User: The target is the bacterial CdiA-CT RNase A domain-containing protein from Bacillus, possibly just one domain of it.

Target sequence: MKRHVGKTDEELSQRLKKDLKITGSSTFKDRATAEKVASEVLKDPKNIKKVEKWLSDPKSRPTLALRYKGNGDVLGRSIERGSNTAEDVTNAKIVLKKGKDGEYILTGYPIK

Starting minibinder: MSPEERAIVDEMVRVLRRAMREQPIGAVPSGPIPANPEDDDGSELENYDGPGMPLPPRLMRLMYRLIRLRRQ

Co-folded model of the target and the binder:
Amino acid sequence: MKRHVGKTDEELSQRLKKDLKITGSSTFKDRATAEKVASEVLKDPKNIKKVEKWLSDPKSRPTLALRYKGNGDVLGRSIERGSNTAEDVTNAKIVLKKGKDGEYILTGYPIK
Amino acid sequence: MSPEERAIVDEMVRVLRRAMREQPIGAVPSGPIPANPEDDDGSELENYDGPGMPLPPRLMRLMYRLIRLRRQ
């Protein structure tokens, strides 16, 4: 999880310019926020059920996205494609992946 | 959730939080936002080339223990 903590608005904008396939670029504001989001996602019984099904199904996709519905607290910043300005965002997703050496958190991103 | 399941989940959270705190300072997930907001499979990110954070083996053992408990 290197090099993505607290990205500046300029860094978010540069990612949009480099990768034309994505619809936005966002960053958690700090490590504590990302830790809280991942912890709350893992505590949520609905998400635990999704992970259970994902791990148990031999035909499941290699990735799984888990939703975090916030309470209005700002989690980070986001720039949507077509926008000139970053905005504060309050929700998030955490993405897990099955890898050759085991399961891992592939990435996460705060969103509107 | 039963008290036994809650204890397992609480331990999973403790293990995850410790692993995340041990990551280098400044290492926080910050991925691109994929085109499909309803993509609960995460399929648009299968080829995302970020380093990620391995889930600790103890966390995975706790997850499998929780799965077995719920099948009772």

All structures and binding effects here are computed predictions, not measurements.

In a binder loop, P24 makes a backbone hydrogen bond to target R31, and P29 rests on target T107 and G108. Would the binder be predicted to bind better or worse after P24→A + P29→M?

Expert: Better, so this candidate becomes the incumbent. A24 has no lasting contact, while M29 nestles against target V5, F28, D30, R31 and A34 and hydrogen-bonds through its backbone to T27 and F28. Methionine probably fills space that proline cannot reach, and it frees a backbone NH, but the two edits share the credit.

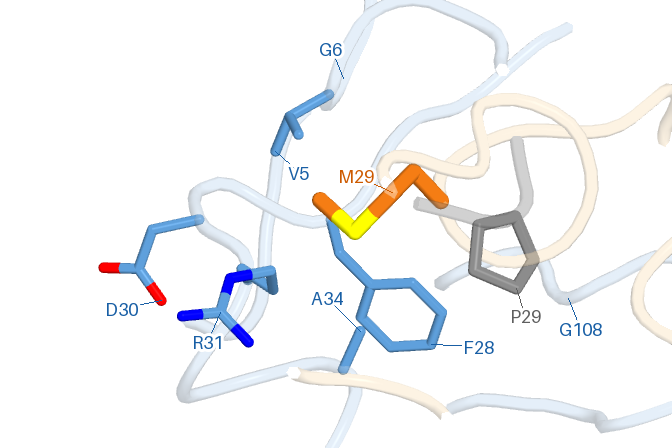
P29→M, with the old side chain gray, the new one orange and target residues, including V5, F28, R31 and A34, blue. Throughout, dashed lines are the polar contacts of just the one model drawn; a bond that most other predictions lack is treated as absent in the text.

User: Binder S30 touches target K7 and T27 and hydrogen-bonds to R15, S26 and T107. R71, in the binder's second helix, hydrogen-bonds to target S56. What's the predicted effect of S30→H + R71→V?

Expert: Negative. H30 keeps only target K7, and V71 has no stable partner. The lost hydrogen bonds are the likely cost, though either edit could be responsible.

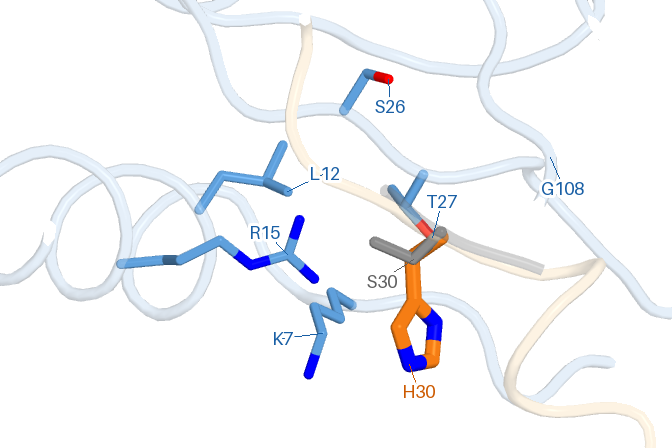
S30→H near target K7, R15, S26 and T27.

User: Binder loop residue P34 lies against target Y109. Is the P34→T variant expected to bind worse than the incumbent?

Expert: Yes, worse. T34 only grazes target T23, K93 and Y109. Proline's ring probably both fits the tyrosine and stiffens the loop.

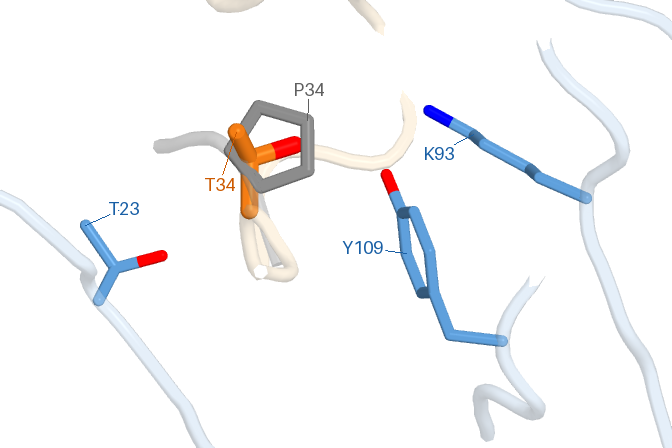
P34→T beside target T23, K93 and Y109.

User: L16, in the binder's first helix, sits on target A38 and L42. Is predicted binding better or worse after L16→F?

Expert: Worse, apparently. F16 adds target S39 and I105, but binder M20 and A27 lose contacts. The ring may be too bulky for the helix to seat as before.

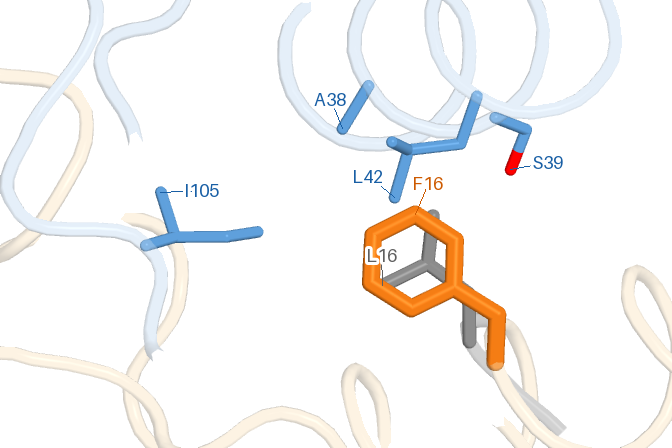
L16→F among target A38, S39, L42 and I105.

User: On the same helix, V13 touches target K43. What's the modelled effect of V13→I?

Expert: Negative. I13 also reaches target S39 and L42, while binder R17 loses its hydrogen bond to S39. Extra bulk may nudge the helix, though the contacts give no clear explanation.

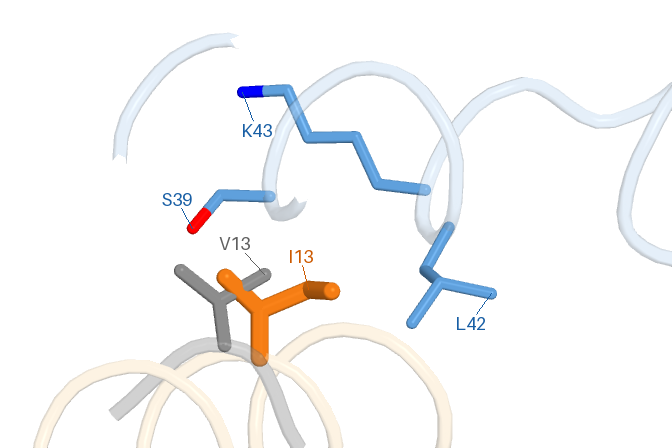
V13→I against target S39, L42 and K43.

User: Binder S30 still sits by target K7 and hydrogen-bonds to R15. Is the S30→D variant predicted to bind worse than the incumbent?

Expert: No, it's better, and it becomes the incumbent. D30 forms salt bridges with target K7 and R15, hydrogen-bonds to H4 and pairs its backbone with G108. A compact, negative side chain seems to suit this positive patch, which would also fit histidine's poor showing.

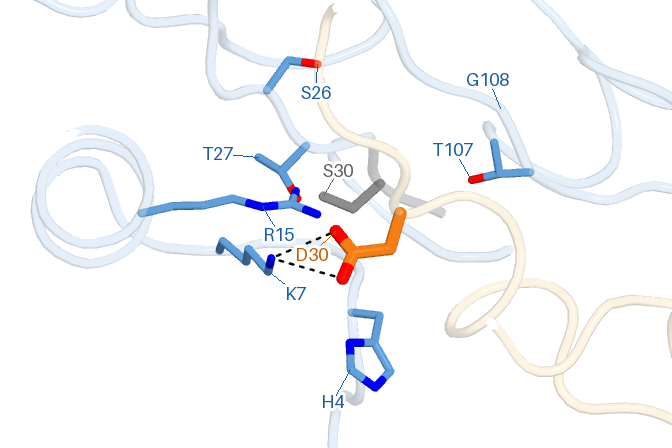
S30→D with target H4, K7, R15 and G108.

User: Binder loop residue L45 leans on target Y109. Should we expect better or worse binding after L45→Y?

Expert: Worse, by the prediction. Y45 spreads over target V95, L106, T107 and Y109, but binder Y48 loses T107. The two tyrosines may compete for one surface.

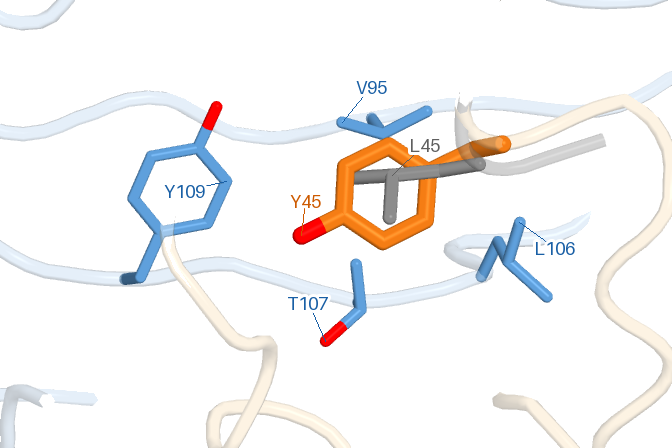
L45→Y over target V95, L106, T107 and Y109.

User: In the incumbent, M29 is tucked among target F28, A34, I94 and G108. What does M29→Q do to predicted binding?

Expert: Negative, strongly so. Q29 holds no lasting contact. Glutamine is about as long as methionine, so the likely problem is its polar amide, which would have to shed water to enter a hydrophobic pocket.

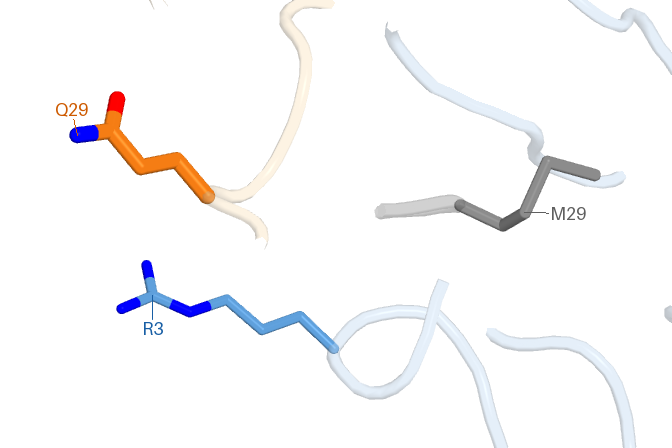
M29→Q with target R3, the old binder overlaid on the new pose.

User: Binder loop residue I25 lies along target R31 and E35, and M63, in the second helix, meets target L42 and I48. Is I25→E + M63→F computed to bind worse than the incumbent?

Expert: Yes, worse. E25 finds no stable partner, while F63 covers target I48, V51, E52 and L55. Target E35 may repel the new glutamate, but this candidate alone cannot separate the edits.

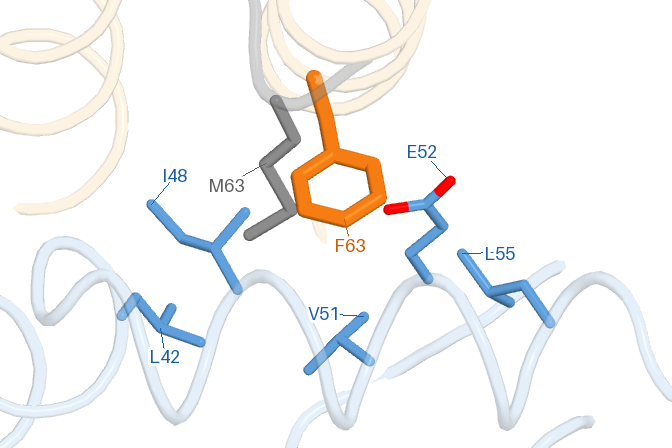
M63→F amid target L42, I48, V51, E52 and L55.

User: Binder V28 rests on target I105, with a backbone hydrogen bond to T107, and L45 touches target Y109. Better or worse predicted binding after V28→A + L45→Y?

Expert: Far worse. A28 hydrogen-bonds through its backbone to target T107 and G108 but loses I105, and Y45 sits as it did before. L45→Y alone cost less, which suggests valine's hydrophobic contact matters.

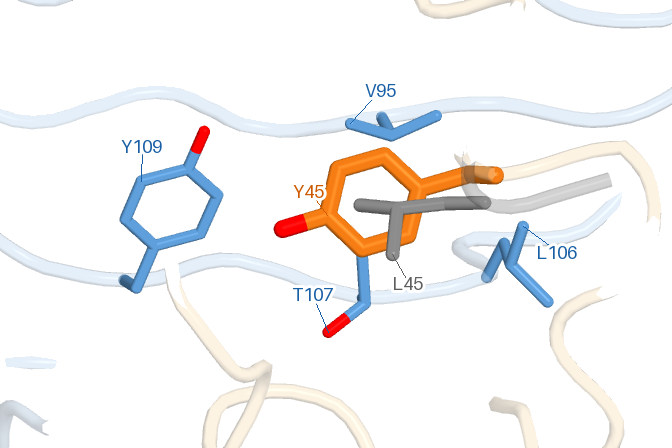
L45→Y next to target V95, L106, T107 and Y109.

User: Binder V13 still contacts target K43. What's the expected effect of V13→W on binding?

Expert: Negative. W13 touches target S39 as well as K43, and no lost contact explains the drop. With isoleucine also doing worse, this spot seems to prefer a small side chain.

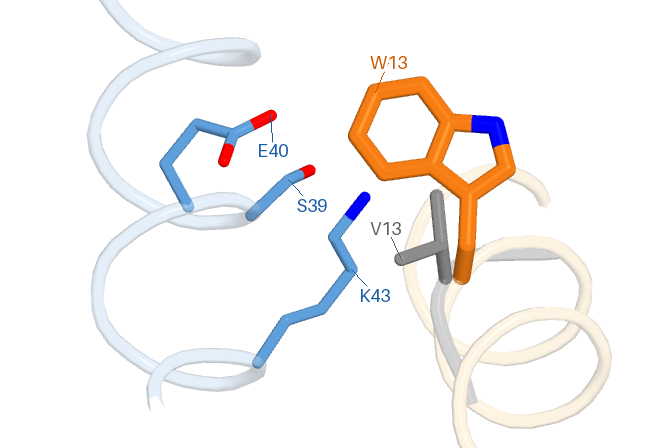
V13→W near target S39, E40 and K43.

User: M20, in the binder's first helix, lies on target E35 and makes a backbone hydrogen bond to R31. Binder loop residue P54 just brushes target E103 and Y104. Is M20→R + P54→F predicted to bind worse than the incumbent?

Expert: Yes, far worse. R20 lies along target E35, K36 and S39, with no salt bridge and no bond to R31. F54 meets target D101, G102 and Y104. Arginine may unseat the helix, or losing proline may loosen the loop.

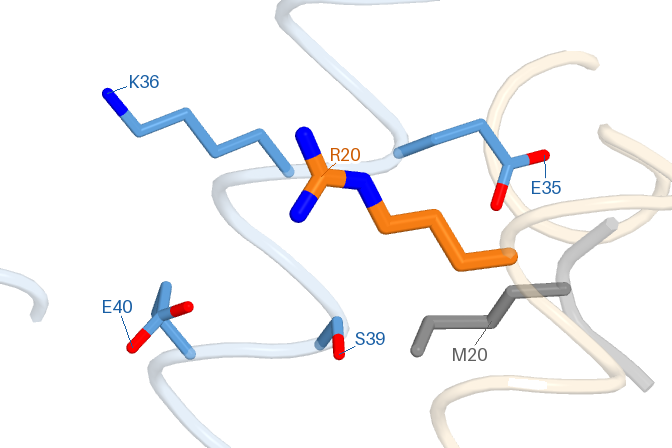
M20→R with target E35, K36 and S39, the old binder overlaid on the new pose.

User: Binder I25 covers target R31 and E35. Would modelled binding be better or worse after I25→E alone?

Expert: Much worse. E25 again has no lasting contact, and nearby binder A27 and V28 lose contacts too. Isoleucine probably rests on the hydrocarbon stems of those charged residues, where glutamate fits poorly. The earlier pair fell less, so M63→F may have cushioned the loss.

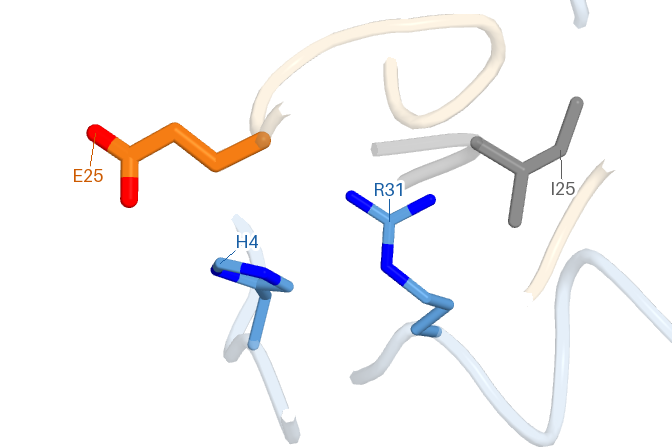
I25→E with target H4 and R31, the old binder overlaid on the new pose.

User: Binder L16 now touches target S39 and L42. What's the predicted effect of L16→Y?

Expert: Negative. Y16 hydrogen-bonds to the backbone of target A38 and adds V41 and I105. However, binder V9, M12 and M20 lose contacts, and R17 comes close to the like charge of target K43. As with phenylalanine, the ring seems to displace the helix.

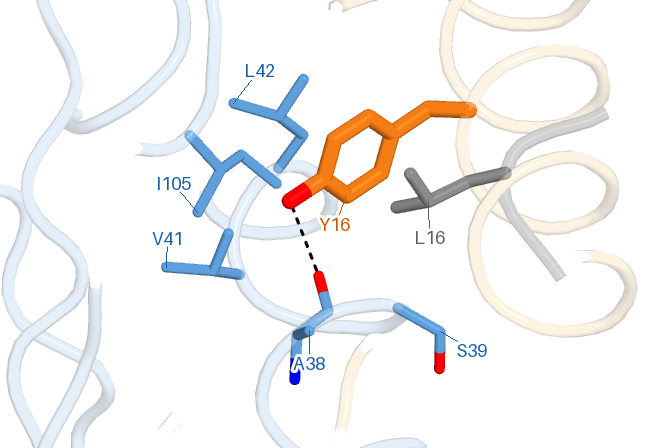
L16→Y among target A38, S39, V41, L42 and I105.

User: Binder loop residue G26 only skims target H4 and V5. Is the G26→N variant expected to bind worse than the incumbent?

Expert: No, they're comparable, and the incumbent stays. N26 hydrogen-bonds to target H4, but binder A27 loses its contact with that histidine, so gain and loss may cancel.

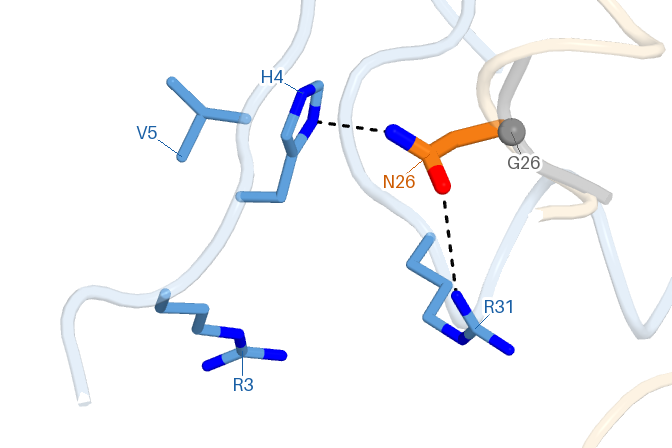
G26→N beside target R3, H4, V5 and R31.

User: V9, in the binder's first helix, touches target K43, and loop residue Y48 covers target L106 and T107. Is predicted binding better or worse after V9→I + Y48→E?

Expert: Worse, apparently. I9 keeps target K43, while E48 leaves that strand and makes only a backbone hydrogen bond to target K97. Losing the aromatic ring is the likelier cause, though neither edit appears alone.

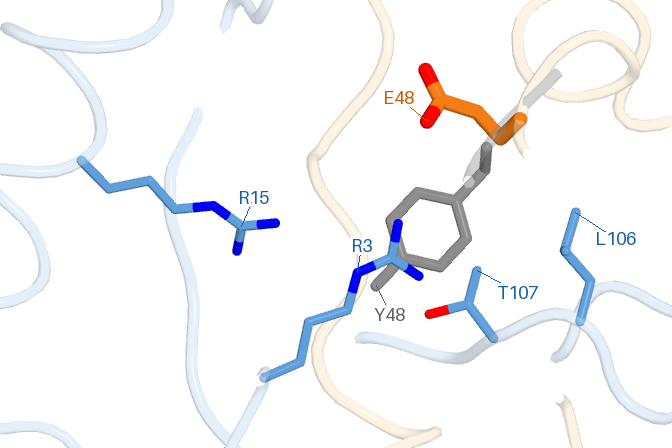
Y48→E with target R3, R15, L106 and T107.

User: Binder M20 engages target R31 and E35, and P54 is hardly in touch with target E103 and Y104. What's the computed effect of M20→R + P54→L?

Expert: Negative, by a wide margin. R20 scarcely reaches target E35 and S39, and L54 touches target G102. M20→R is common to two large drops, but both candidates also remove the proline, so the cause stays open.

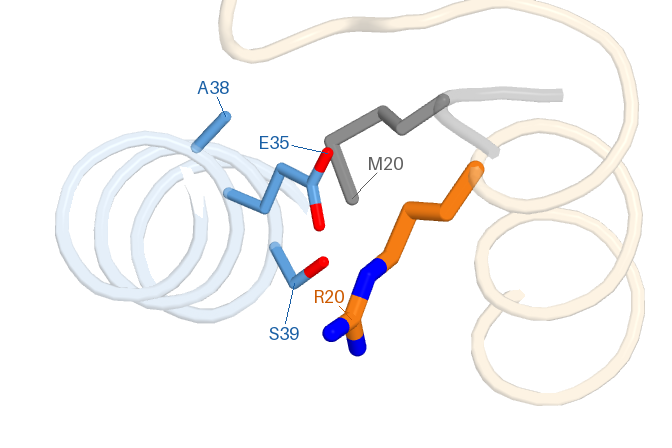
M20→R near target E35, A38 and S39.

User: Binder D30 bonds with target H4, K7 and R15, and loop residue G52 grazes target Y104, I105 and L106. Is D30→S + G52→E predicted to bind worse than the incumbent?

Expert: Yes, worse. S30 keeps backbone hydrogen bonds to target R15 and G108 but loses H4 and the salt bridges, while binder E52 touches target Y104. This fits the earlier gain from aspartate, although G52→E may contribute.

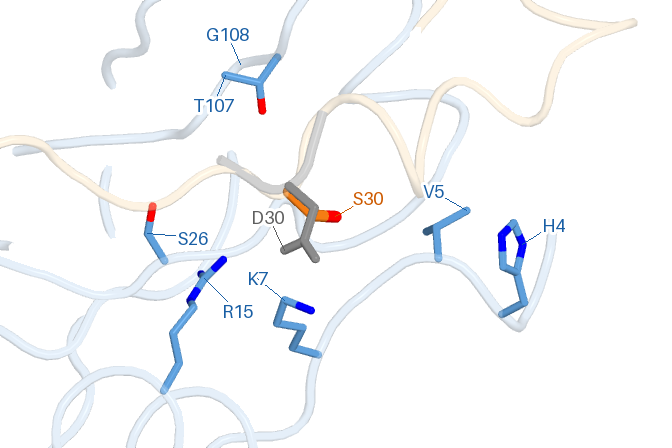
D30→S with target H4, K7, R15 and G108.

User: Which design is best overall?

Expert: The incumbent, carrying P24→A + P29→M + S30→D. It is predicted to bind far better than the start, with a confidently modelled interface.

Final sequence: MSPEERAIVDEMVRVLRRAMREQAIGAVMDGPIPANPEDDDGSELENYDGPGMPLPPRLMRLMYRLIRLRRQ

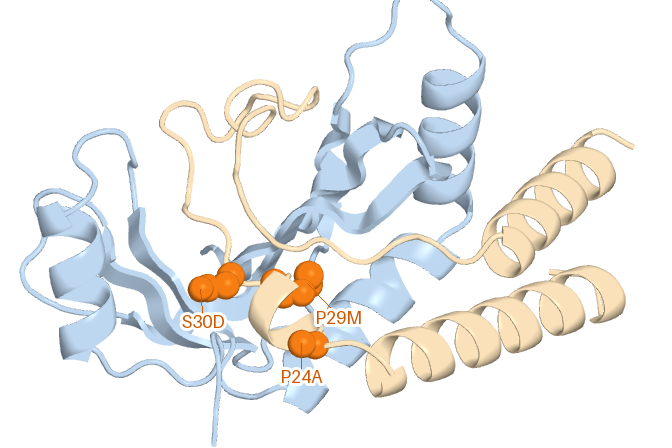
The final complex, with the target pale blue, the binder pale orange and side chains that differ from the start as orange spheres.

User: What does this target want from a binder?

Expert: The predictions favor a loop anchored by hydrophobic M29 among target F28, A34 and I94, and by negative D30 against target K7 and R15. They also favor hydrophobic I25 along target R31 and E35, P34 on target Y109, and probably V28 on target I105 and Y48 on target L106. Binder G31, I33, D40, M53 and L55 pair their backbones with target strands, while E38, D40 and E46 form salt bridges with target R67 or R61, though none of these was edited.

Modest aliphatic side chains fare best at binder V13, L16 and L45, where larger ones add contacts yet weaken predicted binding. The predictions disfavor polar replacements for I25 and M29, and changing M20 and P54 together.